Side-chain swaps in a nanobody against a MarR family regulator

The target is a MarR family transcriptional regulator from Pseudomonadota, possibly one domain of it: MNTPCICTDLRRASRKLTEAYDAALESFDINIAQYFLLRTIADHQPVSLTQLGALVDLDRSTIGRNVKVLESRELAHIDIDAGDQRERVVSLTADGRALLRRATPAWDRCQVSVVEKIGAGKIRALRAVLAELGEAIN

The starting binder is a 117-residue nanobody: EVQLVESGGGLVQPGRSLTLSCAASGFYFYFASGGWYRQAPGKQRELVAAIGNGRTAYADSVKGRFTISRDNAKNSIYLQMNSLRPEDTALYYCAAGDFGSGGKKYWGQGTQVTVSS

In silico complex, binder last:
């Protein structure tokens, strides 16, 4: 019997968690990836697209497309930085800030539910293992 | 409890180099993204270098002169500052976010860099 593929196991677990977080955010018409992006913009705004991509670990074309989706929904705004005439910067709109405020309790309840179902000690251990795995693979 | 501790600031002559260090405790930098900010007198705080898991980005004013790096084994990030100019004079802050801590962004106390003859 072959040892199960670690990559497949992690991807299956990740899909299950993604489904849970997406379901928790569904009433706000955002998914977990969009929630994370809104949160990162809120924390760093005004932030260049290049800097935002680095912060969320996405290449420039991907971050550009993802922010454009938020802008088309009037949740974020792209503008020209006065100090950098060539670099676009991203900020949340009033609607984006309001949506983030309303969605954060739903995200938090989902997070609490996951921790309660697994146990805080096991979650701490899981995070340690995931960090070690990431470092070992490089 | 999360702590970020900066070090490496000081007074240097124009054209010289400094290395800033930021050591973290209470969370894993592997899951965090962050960077170095600076604030000069009378100016707004500026993100000069950002780092995620595998990507870096810089403000145009420092591009080519500053390099941000991460050492996950030491749970630290660094800012190598070369070819320093008087305009780089500022209080430099390390900042990082970790959604595992409720998405809170953490700041160090800051380290002063002064570039002057």
């Amino acid at each position: 019997m072959n040892t199960p593929c670690i990559c497949t196991d992690l991807r299956r677990a990740s899909r299950k968690l993604t489904e849970a977080y997406d379901a928790a955010l569904e009433s706000f018409d955002i998914n977990i990836a969009q929630y994370f992006l809104l949160r990162t913009i809120a924390d760093h705004q005004p932030v260049s697209l290049t800097q935002l991509g680095a912060l969320v670990d996405l290449d420039r074309s991907t971050i550009g497309r993802n922010v454009k989706v938020l802008e088309s929904r009037e949740l974020a705004h792209i503008d020209i930085d006065a100090g950098d005439q060539r670099e676009r910067v991203v900020s949340l709109t009033a609607d984006g800030r309001a949506l983030l405020r309303r969605a954060t309790p739903a995200w938090d309840r989902c997070q609490v539910s996951v921790v309660e179902k697994i146990g805080a000690g096991k979650i701490r251990a899981l995070r340690a293992v995931l960090a070690e795995l990431g470092e070992a693979i490089n | 409890e999360v702590q970020l501790v900066e070090s490496g600031g000081g007074l240097v002559q124009p054209g010289r180099s400094l290395t800033l260090s930021c050591a973290a405790s209470g969370f894993y930098f592997y899951f965090a993204s962050g960077g170095w900010y600076r604030q000069a007198p009378g100016k707004q705080r500026e993100l000069v270098a950002a780092i995620g898991n595998g990507r870096t980005a810089y403000a145009d004013s420092v591009k080519g002169r500053f390099t941000i790096s991460r050492d996950n084994a030491k749970n630290s990030i660094y800012l190598q500052m070369n070819s320093l100019r008087p305009e780089d004079t500022a209080l430099y802050y390390c900042a990082a976010g970790d959604f595992g801590s409720g998405g809170k962004k953490y700041w160090g106390q800051g380290t002063q860099v002064t570039v002057s003859s």

The site is mostly helical. The binder's CDR1 lies against target R127 to G134, CDR2 against target T50 to D59, and CDR3 against target F36 to H44, with framework residues also taking part. Numbering runs sequentially along each chain and follows no antibody scheme. All structures and effects on binding are computed, and none has been tested by experiment.

The first mutant, I51Y, is predicted to be harmful. Binder I51, in CDR2, only grazes target A54 and L55, while the tyrosine grazes target H44 in a shifted pose. Binder S33 gains a hydrogen bond to target D43, but binder Y28 and Y30 lose packing on target A128, A131 and G134. The larger ring seems to reseat the nanobody at the expense of CDR1, and the start remains the best design so far.

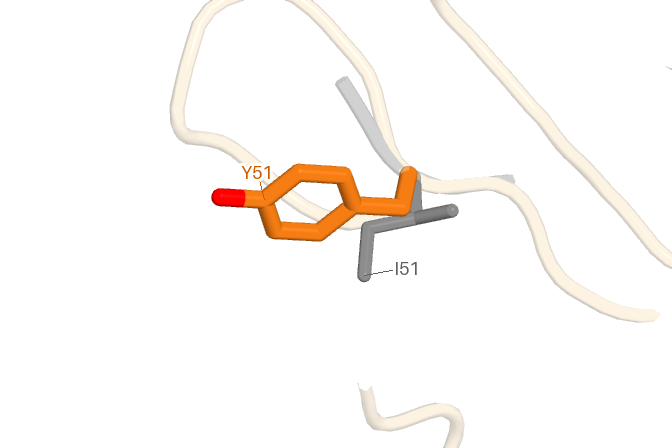
I51Y, with the old binder laid onto the new pose, the old side chain gray and the new one orange; target residues, blue in other close-ups, are too distant to be drawn. Each close-up shows one of several predicted models, with close polar atoms joined by dashes; the description keeps to bonds found in a majority of the models.

G52V+Y58L makes binding far less likely, by the model. In CDR2, G52 forms a backbone-to-backbone hydrogen bond with target A54, and binder Y58 lightly brushes target Q51. The mutant has no reliable pose from which to read new contacts. Glycine may permit a close approach that valine obstructs, although the two swaps are not tested separately.

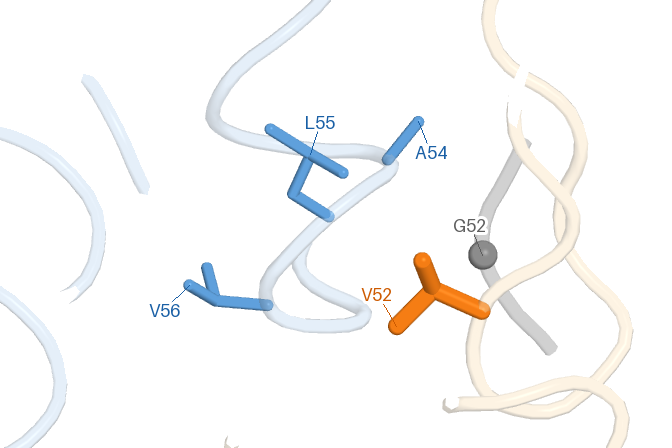
G52V beside target A54, L55 and V56.

A57V is predicted to be very harmful. Binder A57, also in CDR2, rests its methyl group against target T50 and Q51. With valine, the model cannot place the nanobody with confidence, which suggests that there is little room for a branched side chain.

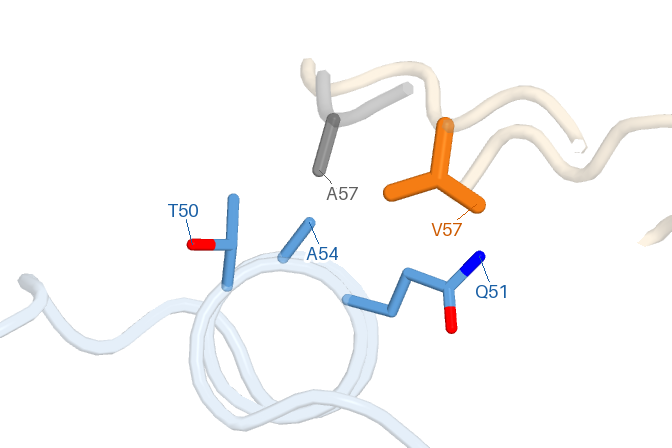
A57V with target T50, Q51 and A54.

With A57S, the nanobody is again much less likely to bind, by the model, and no dependable pose emerges. Serine adds only a hydroxyl to the alanine that meets target T50 and Q51, but a hydroxyl is costly to bury without a partner. Taken with valine, this points to a snug spot suited to a small, nonpolar group.

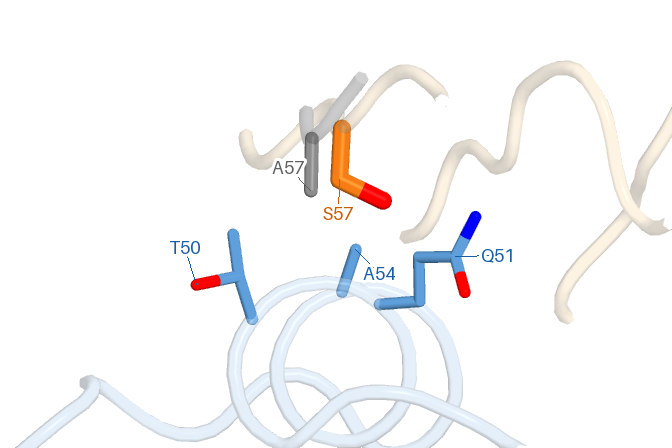
A57S with target T50, Q51 and A54.

The pair R55N+A57I is predicted to do severe harm. Binder R55 lies along target A54, D57, L58 and D59 and forms a salt bridge with that D57. Asparagine gives up both reach and charge, while isoleucine adds bulk where alanine met target T50 and Q51. The new pose is too uncertain to interpret. The earlier swaps at binder position 57 suggest that isoleucine could be enough to explain the loss.

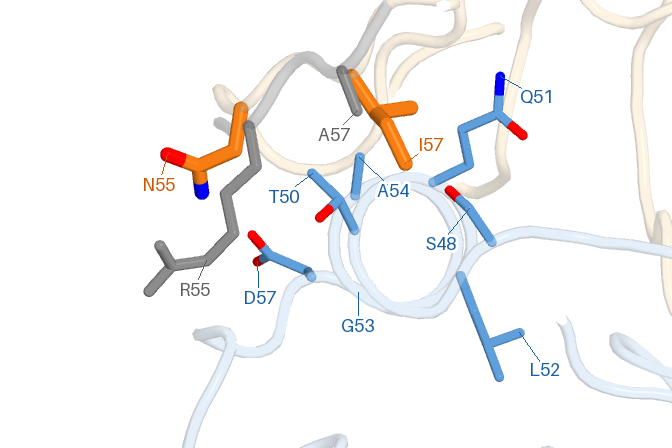
R55N+A57I laid onto the earlier design's pose, near target residues including T50, Q51, A54 and D57.

Y28L+F31M, in CDR1, sharply lowers the modelled likelihood of binding. Binder Y28 had rested on target A128 and A131, and binder F31 on target R127, L130 and A131; the mutant finds no convincing placement. Both new residues are hydrophobic, so nonpolar character alone appears insufficient at one or both positions.

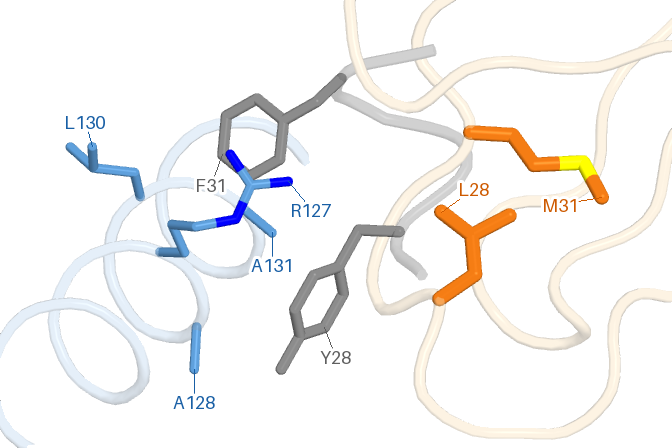
Y28L+F31M laid onto the earlier design's pose, beside target R127, A128, L130 and A131.

R55Q is predicted to be harmful. Glutamine still lies against target A54 and D57 and adds a hydrogen bond to the backbone of target L58, while the backbone of binder G54 gains one to target D57. The arginine's salt bridge and its packing on target L58 and D59 are gone, however. A long, positive side chain probably suits this acidic loop better. None of these swaps is carried forward.

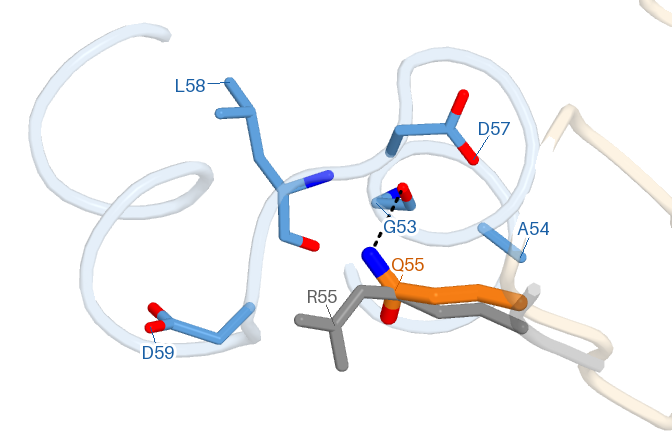
R55Q among target G53, A54, D57, L58 and D59.

K105S, in CDR3, is predicted to be helpful and gives the best design so far. Lysine lay across target D43 and H44, hydrogen bonding to H44 and to the backbone of D43. Serine hydrogen bonds to both side chains, so a short polar group may fit here more easily than a long, flexible one. Elsewhere, target E135 gains packing from binder Y30 and a hydrogen bond from binder N72.

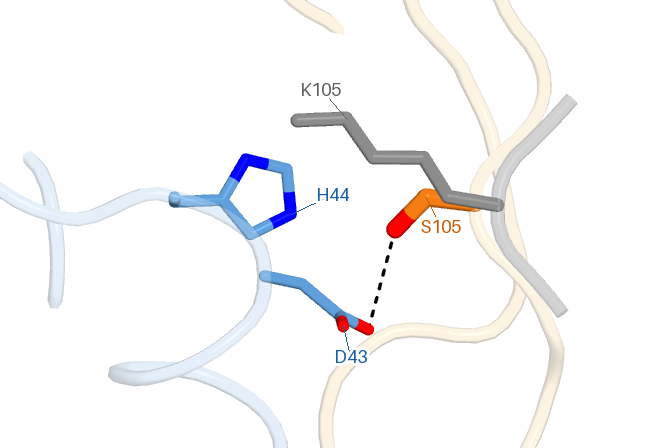
K105S next to target D43 and H44.

Adding Y28T to that design is predicted to be harmless, with no clear benefit. The tyrosine packed against target A128 and A131, whereas threonine only skims target R127 and A131. The ring therefore seems dispensable, which casts suspicion on F31M in the earlier pair without proving it responsible. The best design so far still carries K105S alone.

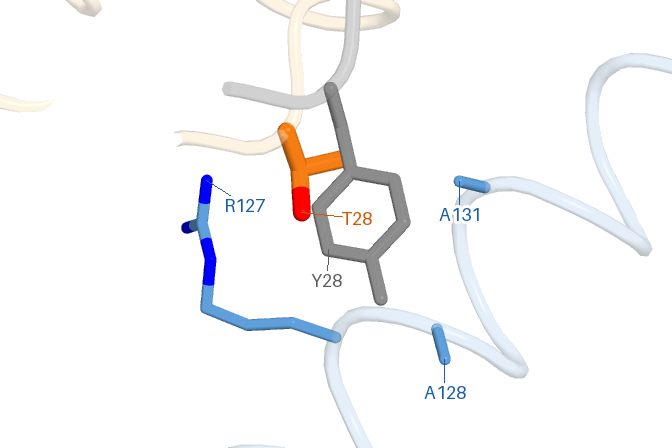
Y28T near target R127, A128 and A131.

The F31L+I51T mutant is far less likely to bind, by the model, and is set aside. Leucine keeps the phenylalanine's contacts with target L130 and A131 but loses target R127. At binder position 51, old and new residues alike scarcely reach target A54. Loss of the broad ring against the helix is a plausible cause, though threonine could also disturb the nanobody's own packing.

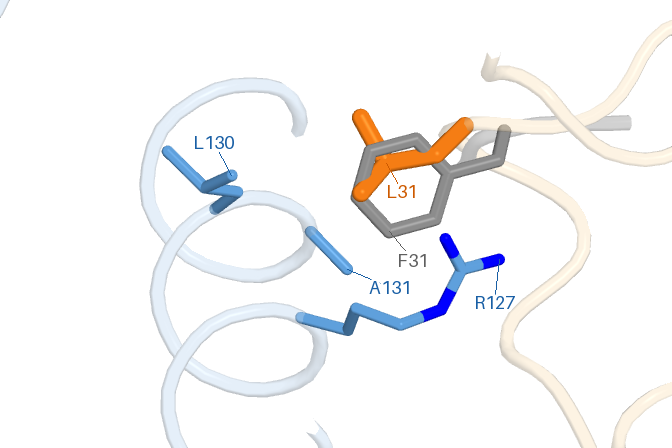
F31L against target R127, L130 and A131.

G97I is predicted to help, and it joins K105S in the best design so far. Glycine at this CDR3 position made no lasting contact with the target. Isoleucine reaches target H44 and L55, and the binder's framework W107 also settles against H44, although binder Y28 loses its packing on target A128. The added hydrophobic side chain probably fills a gap at the interface.

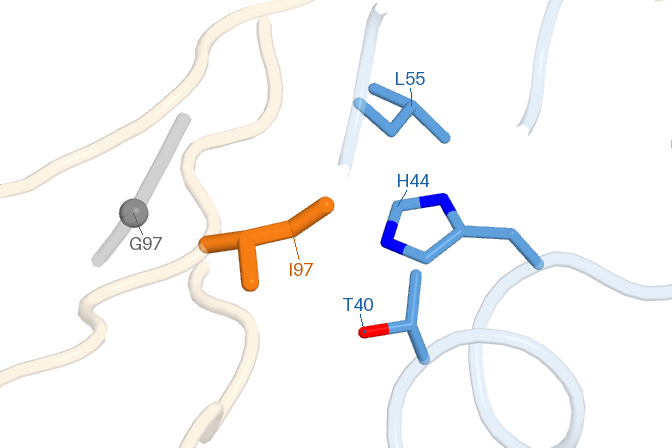
G97I with target T40, H44 and L55.

Y28T+G103F makes binding more likely, by the model, and both swaps are kept. Binder position 28 hardly contacts target R127 before or after. In CDR3, G103 only brushed target F36, R39 and D43, whereas phenylalanine packs against target F36 and V56. A hydrogen bond from the backbone of binder G100 to target Q111 is lost. Since Y28T made little difference earlier, the new ring on these nonpolar residues is the likelier source of the gain, though that comparison predates G97I.

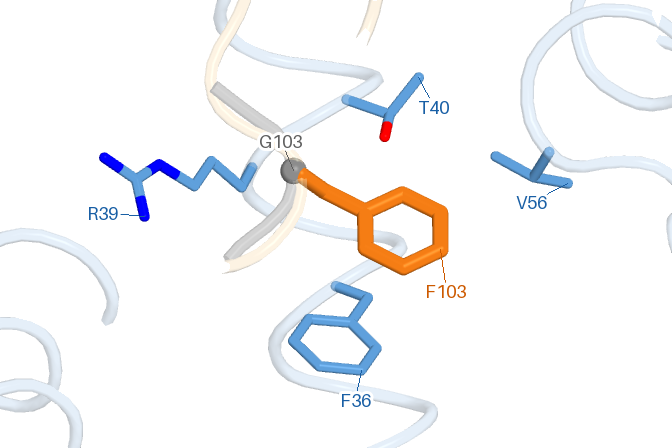
G103F among target F36, R39, T40 and V56.

F31Y+G102F is predicted to be very harmful. Tyrosine adds a hydrogen bond to the backbone of target R127 but gives up the phenylalanine's contact with target L130. Binder position 102 keeps its backbone hydrogen bond to target R39, and its new ring meets target W107 and Q111. The hydroxyl may pull ring 31 out of its nonpolar seat, or F102 may strain CDR3. Added contacts need not mean a better design.

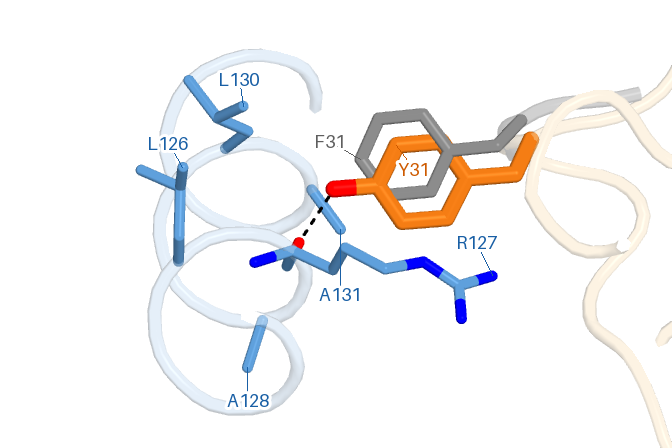
F31Y beside target L126, R127, A128, L130 and A131.

By the model, F103L+K104E leaves the nanobody much less likely to bind. Leucine retains target F36 but loses target V56. Binder K104 had only grazed target R39, and glutamate now forms a salt bridge with it. Binder D98 gains another with target R127, while binder N53 loses its backbone hydrogen bond to target D57. The new charge pairs apparently cannot make up for what is lost.

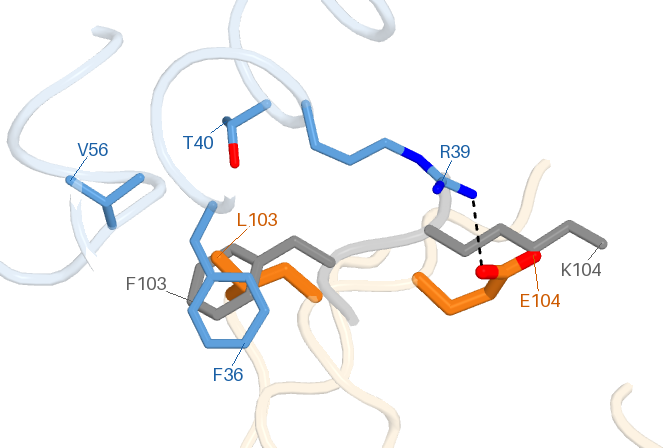
F103L+K104E with target F36, R39, T40 and V56.

K104E alone is predicted to be harmful, though less so than the pair. Here glutamate, like lysine, makes only glancing contact with target R39, so the contacts do not explain the result. The comparison does suggest that F103L added harm of its own.

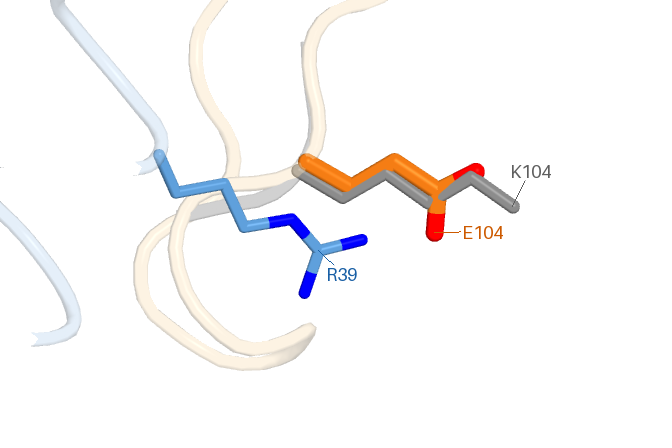
K104E near target R39.

N53I+F103L is predicted to do great harm. In CDR2, isoleucine preserves the backbone hydrogen bond from position 53 to target D57 and adds packing there, placing a nonpolar group beside a charge. Leucine now touches target Y35, F36, R39 and W107, with a backbone hydrogen bond to R39, yet again misses target V56. Either swap may contribute, but that missing contact is common to both leucine mutants.

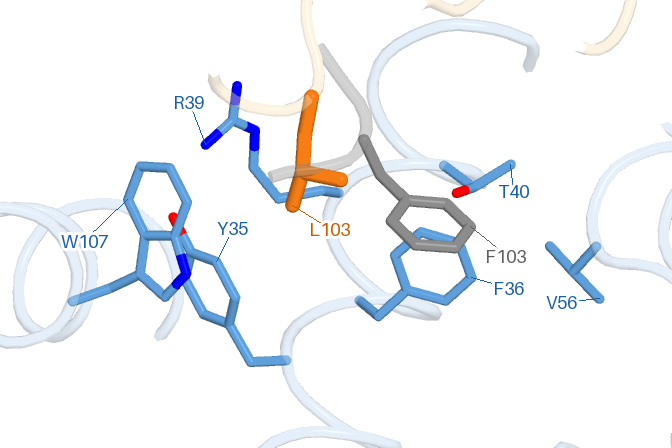
F103L among target Y35, F36, R39, T40, V56 and W107.

F103V makes binding far less likely, by the model. Valine lies against target F36 and R39 and hydrogen bonds to R39 through its backbone, but it does not reach target V56. This single swap isolates binder position 103 and supports the inference that phenylalanine spans target F36 and V56 in a way the smaller aliphatic residues cannot.

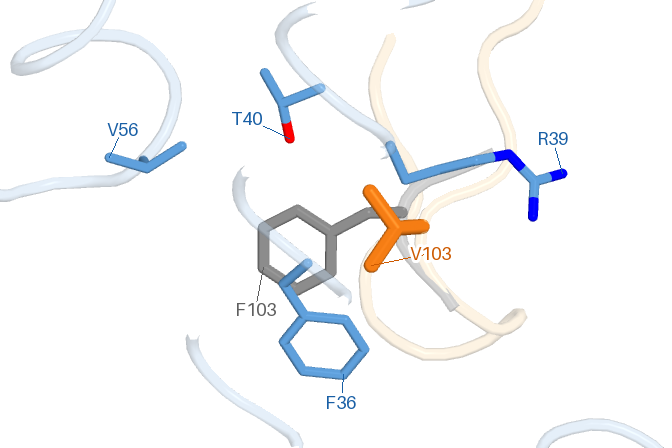
F103V with target F36, R39, T40 and V56.

The best design overall carries Y28T+G97I+G103F+S105 in place of the starting residues, the serine coming from K105S. It has a confidently predicted interface and is far more likely to bind than the start, by the model: EVQLVESGGGLVQPGRSLTLSCAASGFTFYFASGGWYRQAPGKQRELVAAIGNGRTAYADSVKGRFTISRDNAKNSIYLQMNSLRPEDTALYYCAAIDFGSGFKSYWGQGTQVTVSS

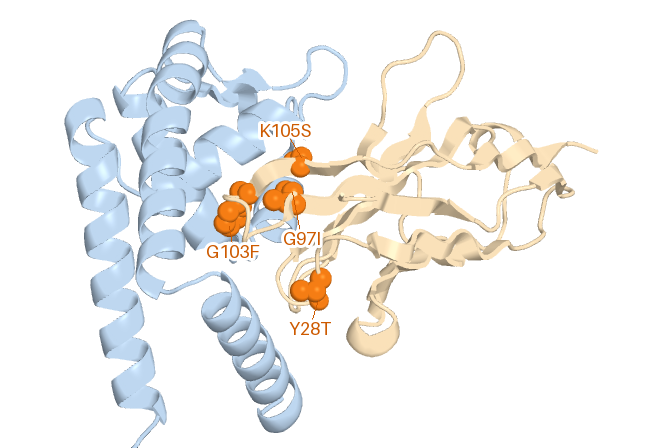
The final complex, with the target pale blue, the binder pale orange and the side chains that differ from the start as orange spheres.

Against this target, the predictions favor a CDR3 with a hydrophobic residue at 97, against target T40, H44 and L55, and an aromatic ring at 103 that reaches target F36 and V56. They prefer a short hydrogen-bonding residue at binder position 105, facing target D43 and H44. In CDR1, they favor keeping F31 on target R127, L130 and A131, while binder position 28 accepts tyrosine or threonine. In CDR2, they favor alanine at 57 against target T50 and Q51, arginine at 55 by the acidic loop, and probably glycine at 52. The evidence for binder positions 31 and 52 comes only from paired swaps.

The changes to avoid in the binder, by the same predictions, are a larger or more polar residue at 57, tyrosine at 51, a shorter neutral residue at 55, glutamate at 104, and a smaller aliphatic side chain in place of the ring at 103.